Mutations in a Nanobody Designed Against YrbL

The target is the PhoP regulatory network protein YrbL from an unclassified Acinetobacter.

Target sequence: MYSKSEIAQAELLGSGANRYCVISPRDNSICLKIDLPFERKKTKNWRQSIQRYLSRNFNYFNENFVEWRAAKKLHKLVTHEIALEYIAPIYSLDESELGWILSTELVRNEDGTVAKSLHHHICENSTLSKQQLYKEIDKFCKFLLEYRIPLFDLNSGNMVIQQSSKGMRLYCVDIKSIARGKEIIPISYWSNRLMKKKILRRADRLKQVIKKQG

Starting nanobody, numbered sequentially along the chain: QVQLQESGGGLVQAGESLRLSCAASGGTFSTYVMGWFRQAPGKEREFVASIHLMLDIDYAMDFVKGRFTISRDNSKNTLYLQMNSLKPEDTAVYYCAAQRPRRLSLREEDVDYWGQGTQVTVSS

All structures and effects described here come from computation and not from experiment.

The first round makes the mutation Y59W in CDR2. The nanobody's Tyr59 lies against Ser5 and Ala8 in a target helix and hydrogen bonds to Ser5. Swapping in tryptophan is predicted to leave a weaker binder, and the starting sequence remains the working design. The variant cannot be placed reliably on the target, so its contacts are unknown. Tryptophan is bulkier and lacks tyrosine's hydroxyl, and either difference could matter.

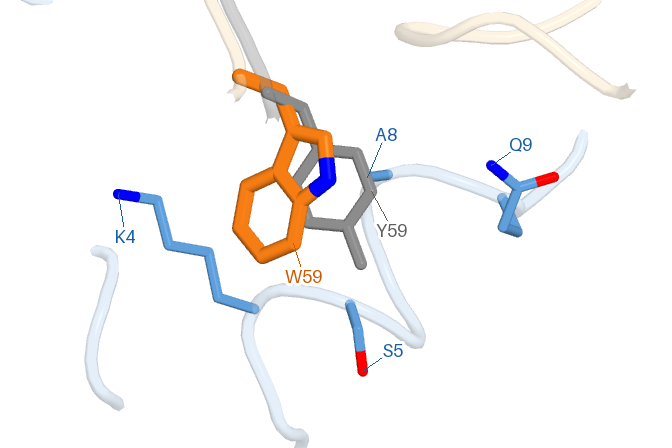
Y59W near target Lys4, Ser5, Ala8 and Gln9, with the old side chain in gray, the new one in orange and target residues in blue. In every panel, a dashed line is a polar contact in that particular model; the text goes by what most predictions agree on, which may be fewer bonds.

Round two makes S105A in CDR3. Ser105 rests on the target's Ala8, pairs with it backbone to backbone, and makes further hydrogen bonds to that backbone and to target Gln9. If the mutation is applied, predicted binding goes up, and Ala105 enters the working design. Alanine keeps the backbone pairing and sits against Ala8 and Gln9 without the extra hydrogen bonds. Elsewhere, binder Leu55 trades target Leu12 for Ser15, and binder Leu104 loses target Tyr20. The serine's hydrogen bonds may not repay the cost of taking its hydroxyl out of water.

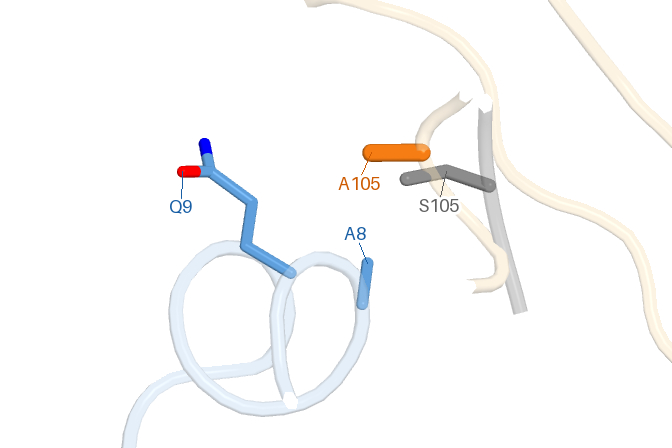
S105A beside target Ala8 and Gln9.

Round three combines two CDR3 mutations, A105S and D110T. Ala105 touches target Ala8 and Gln9, while Asp110 has no lasting contact with the target. The variant behaves in the model as a compromised binder and is set aside. Ser105 keeps the backbone bond and contact with Ala8 but no longer lies against Gln9, and Thr110 makes no stable contact. Binder Leu104 gains target Ile7 and Tyr20, binder Leu106 gains a backbone hydrogen bond with Gln9, and binder Leu55 loses Ser15. The result agrees with a preference for alanine over serine, although the charge lost at 110 may also contribute.

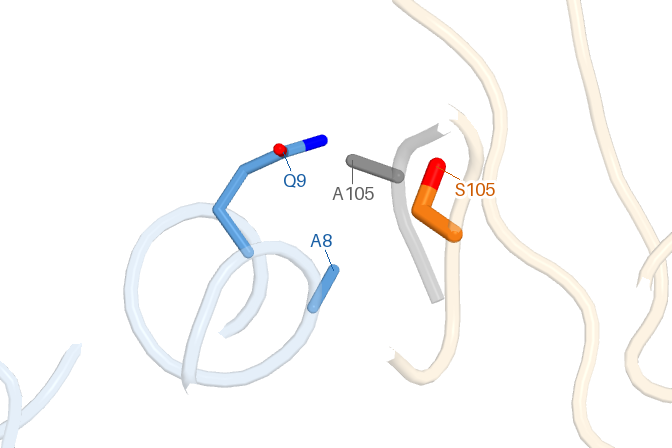
A105S beside target Ala8 and Gln9.

Round four tests T31S in CDR1, where Thr31 does not consistently touch the target. Swapping in serine is expected to leave an about equally good binder, and Thr31 stays. Serine does not engage the target either, so removing a methyl group here probably has little to disturb.

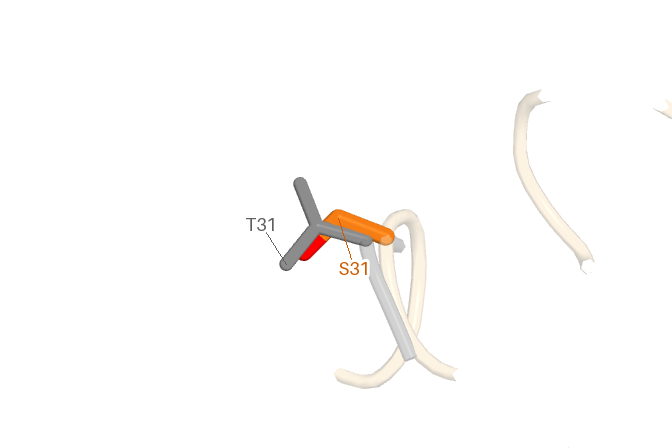
T31S, with no target residue near enough to be drawn.

Round five pairs M54S in CDR2 with R102Y in CDR3. Met54 has no stable target contact, and Arg102 hydrogen bonds through its backbone to that of Leu12 in a target loop. With both mutations applied, computed binding goes up, and both join the working design. Tyr102 keeps the same backbone bond, and Ser54 adds no contact. The contacts therefore do not explain the gain, and this round alone cannot assign it to either mutation.

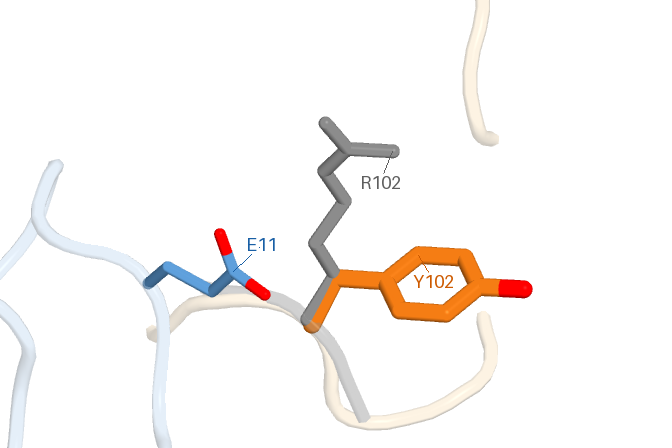
R102Y near target Glu11.

Round six tries Y59W in the updated working design, where Tyr59 lies against target Lys4, Ser5 and Ala8 and hydrogen bonds to Ser5. The variant is modelled as a severely compromised binder and is dropped. Trp59 still touches Lys4 and Ala8 but loses Ser5 altogether. Binder His52 and Leu55 gain contact with target Leu12, and binder Leu104 with target Ile7, without making up the loss. Tyrosine seems to suit this helix because it offers both a flat ring and a well-placed polar group.

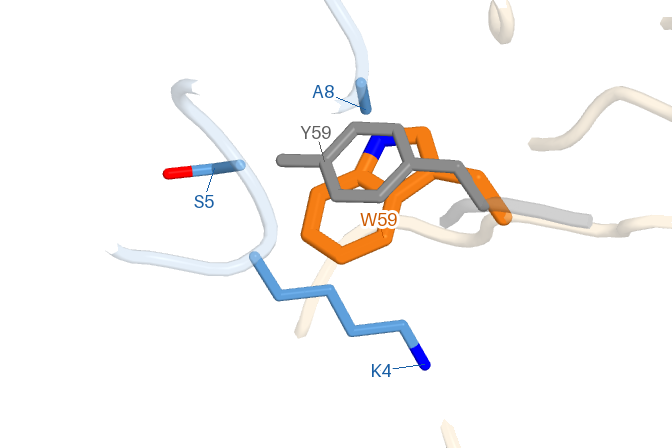
Y59W beside target Lys4, Ser5 and Ala8.

Round seven makes D110E at a CDR3 position with no persistent target contact. Swapping in glutamate is predicted to give a stronger binder, and the mutation is carried forward. Glu110 keeps the negative charge on a longer side chain and likewise makes no lasting contact. An indirect effect on the shape of the loop is possible, but the contacts offer no explanation.

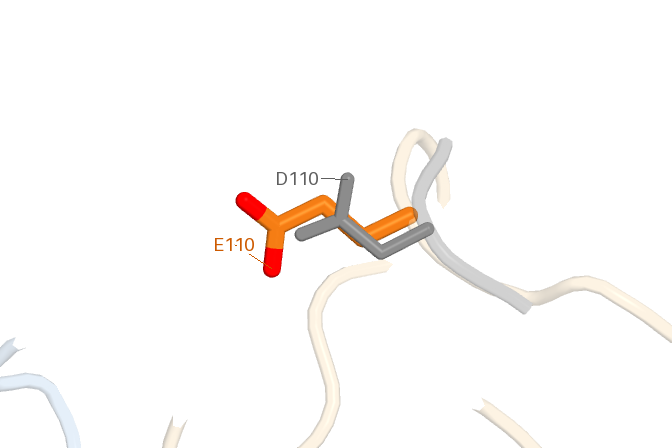
D110E, with no target residue near enough to be drawn.

Round eight introduces P101I and R103L in CDR3. Pro101 only grazes target Leu12, whereas Arg103 lies along target Gln9 and hydrogen bonds to its backbone. If both are applied, predicted binding goes down sharply, so neither is kept. No reliable bound arrangement emerges. Leucine has no side-chain hydrogen bond donor, and isoleucine lacks the ring by which proline restrains the backbone. Either loss could unsettle the loop, and the two cannot be separated here.

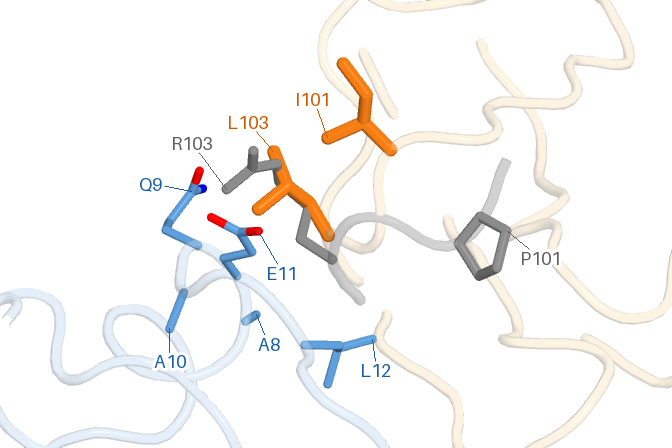
R103L and P101I near target Ala8, Gln9, Ala10, Glu11 and Leu12.

Round nine makes the reversion Y102R, at the residue whose backbone pairs with target Leu12. The variant behaves as a poorer binder in the prediction, and Tyr102 stays. Arginine keeps the backbone bond, and binder Leu104 gains a contact with Leu12. This single mutation suggests that tyrosine contributed to the gain in round five, though the contacts do not reveal why.

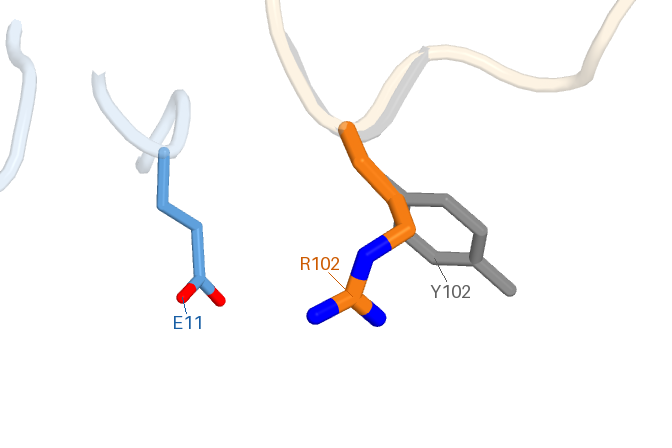
Y102R near target Glu11.

Round ten combines Y59P with P101A. Tyr59 covers target Lys4, Ser5 and Ala8 and hydrogen bonds to Ser5, while Pro101 brushes target Leu12. Swapping in the pair is expected to leave a much weaker binder, and the working design is unchanged. Pro59 has no stable contact with the target, and Ala101 touches Leu12 as lightly as proline does. Losing the tyrosine's hold on the helix is a plausible cause, but a more flexible CDR3 may share the blame.

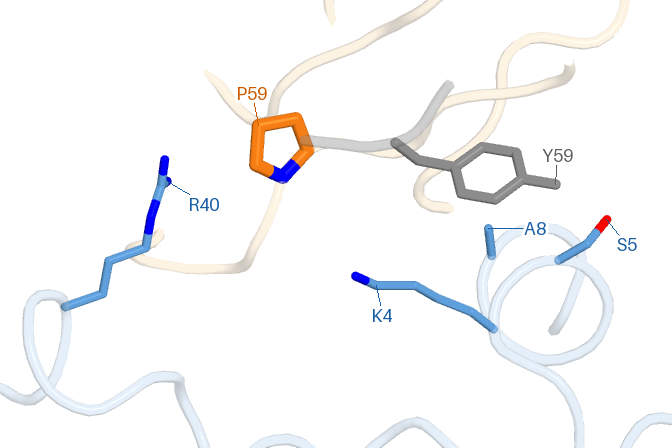
Y59P near target Lys4, Ser5, Ala8 and Arg40.

Round eleven couples R100P with Y102R in CDR3. Arg100 makes no lasting target contact, and Tyr102 shares a backbone hydrogen bond with target Leu12. If both are applied, computed binding stays roughly flat, and neither is adopted. Pro100 gains no contact, and Arg102 preserves the backbone bond. Since Y102R alone is unfavorable, Pro100 may compensate, perhaps by stiffening the loop, but it is not tested by itself.

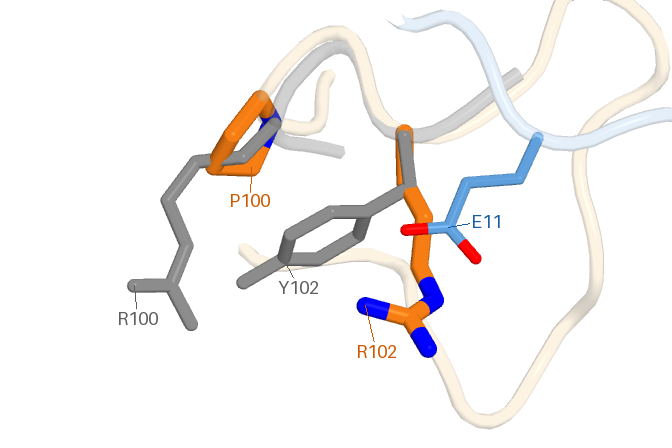
Y102R and R100P, with target Glu11.

Round twelve makes D58N in CDR2 and A105R in CDR3. Asp58 has no stable target contact, and Ala105 rests on target Ala8 and pairs with its backbone. The variant is modelled as about equivalent to the working design, which is retained. Asn58 adds no contact, while Arg105 keeps both interactions with Ala8 and also lies against target Gln9. Position 105 thus appears to have room for a long side chain, whose aliphatic stem may stand in for alanine's methyl group, although D58N could mask a cost.

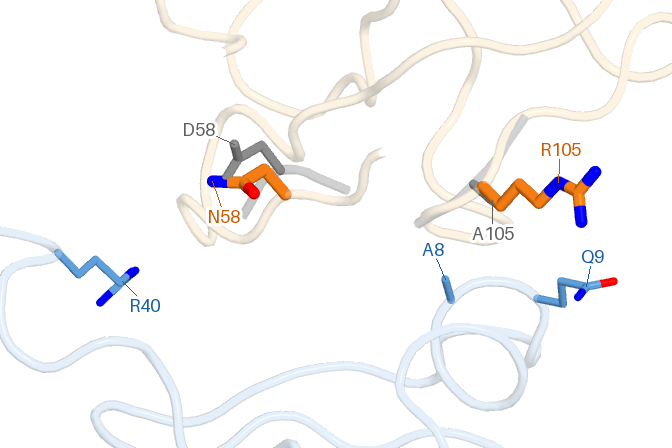
A105R and D58N near target Ala8, Gln9 and Arg40.

Round thirteen tests I57F in CDR2, where Ile57 nestles against Tyr20 in a target strand and Pro37 in a target loop. Swapping in phenylalanine is predicted to leave a similarly good binder, and isoleucine is kept. The ring contacts target Lys4, Ala8 and Leu98 instead. Binder Asp58 gains a backbone hydrogen bond with Lys4, and binder Leu55 and Leu104 pick up target Leu12 and Ile7, respectively. One set of largely hydrophobic contacts seems to be exchanged for another of similar value.

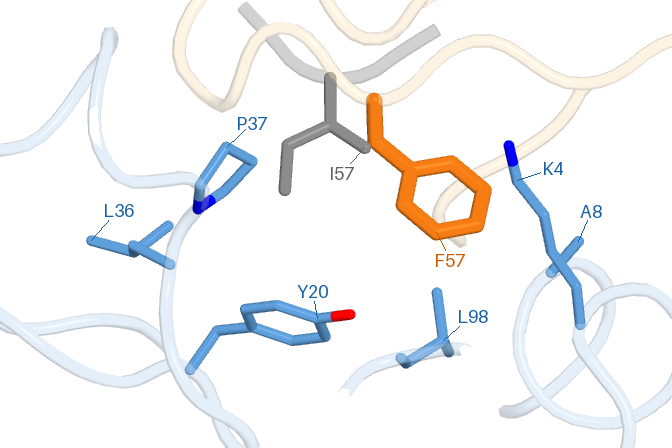
I57F among target Lys4, Ala8, Tyr20, Leu36, Pro37 and Leu98.

Round fourteen makes P101R, replacing the proline that lightly touches target Leu12. If this mutation is applied, predicted binding falls steeply, and Pro101 stays. Arg101 forms no stable target contact. The lost contact is so slight that proline more likely matters for shaping CDR3, which would also fit the poor results of the pairs containing isoleucine or alanine here.

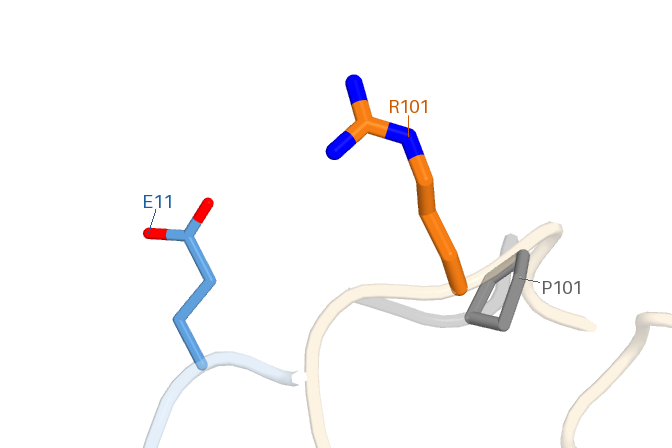
P101R near target Glu11.

Round fifteen makes H52N in CDR2, where His52 just reaches target Leu12. The variant behaves in the model much like the working design and is not adopted. Asn52 touches Leu12 just as faintly, and binder Leu55 gains a contact with it. This peripheral position apparently accepts either polar residue.

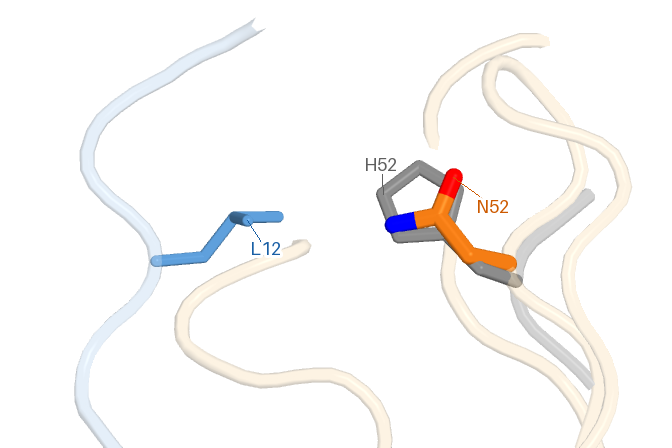
H52N beside target Leu12.

The best design overall is the one reached in round seven, carrying M54S, R102Y, S105A and D110E. It is predicted to bind far better than the starting nanobody, with moderate confidence in the modelled interface.

Final sequence: QVQLQESGGGLVQAGESLRLSCAASGGTFSTYVMGWFRQAPGKEREFVASIHLSLDIDYAMDFVKGRFTISRDNSKNTLYLQMNSLKPEDTAVYYCAAQRPYRLALREEEVDYWGQGTQVTVSS

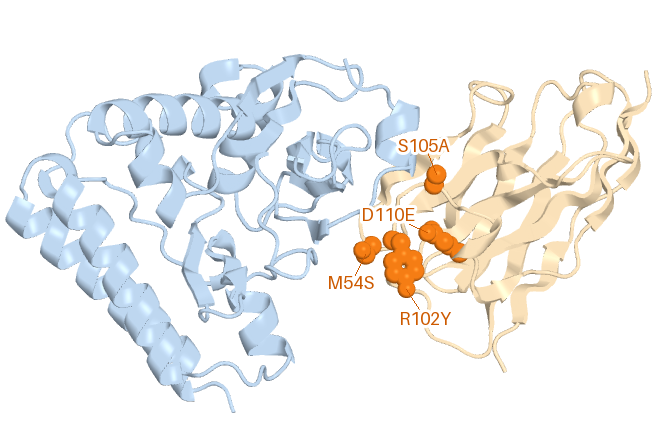
The final complex, with the target in pale blue, the binder in pale orange and side chains that differ from the start as orange spheres.

The predictions favor a binder that holds the target from Lys4 to Leu12 with both CDR2 and CDR3. In CDR2, they favor tyrosine at 59, lying on target Lys4, Ser5 and Ala8 and hydrogen bonding to Ser5. Position 57 suits a hydrophobic side chain, either isoleucine against target Tyr20 and Pro37 or phenylalanine against neighboring residues. Binder Leu55 contacts target Leu36, and binder Asp56 forms a salt bridge with target Arg40 in the final model, though neither is tested by mutation.

In CDR3, the modelled interface rests largely on backbone hydrogen bonds, from binder 102 to target Leu12 and from binder 104 and 105 to target Ala8. Binder Arg103 bonds to the backbone of target Gln9, and binder Leu104 lies against target Ala8 and Tyr20. The predictions favor proline at 101, tyrosine over arginine at 102, alanine over serine at 105, and glutamate over aspartate at 110, even though that position makes no stable contact. They argue most strongly against replacing the binder's Tyr59 or Pro101, and they give no support for trading away its Arg103.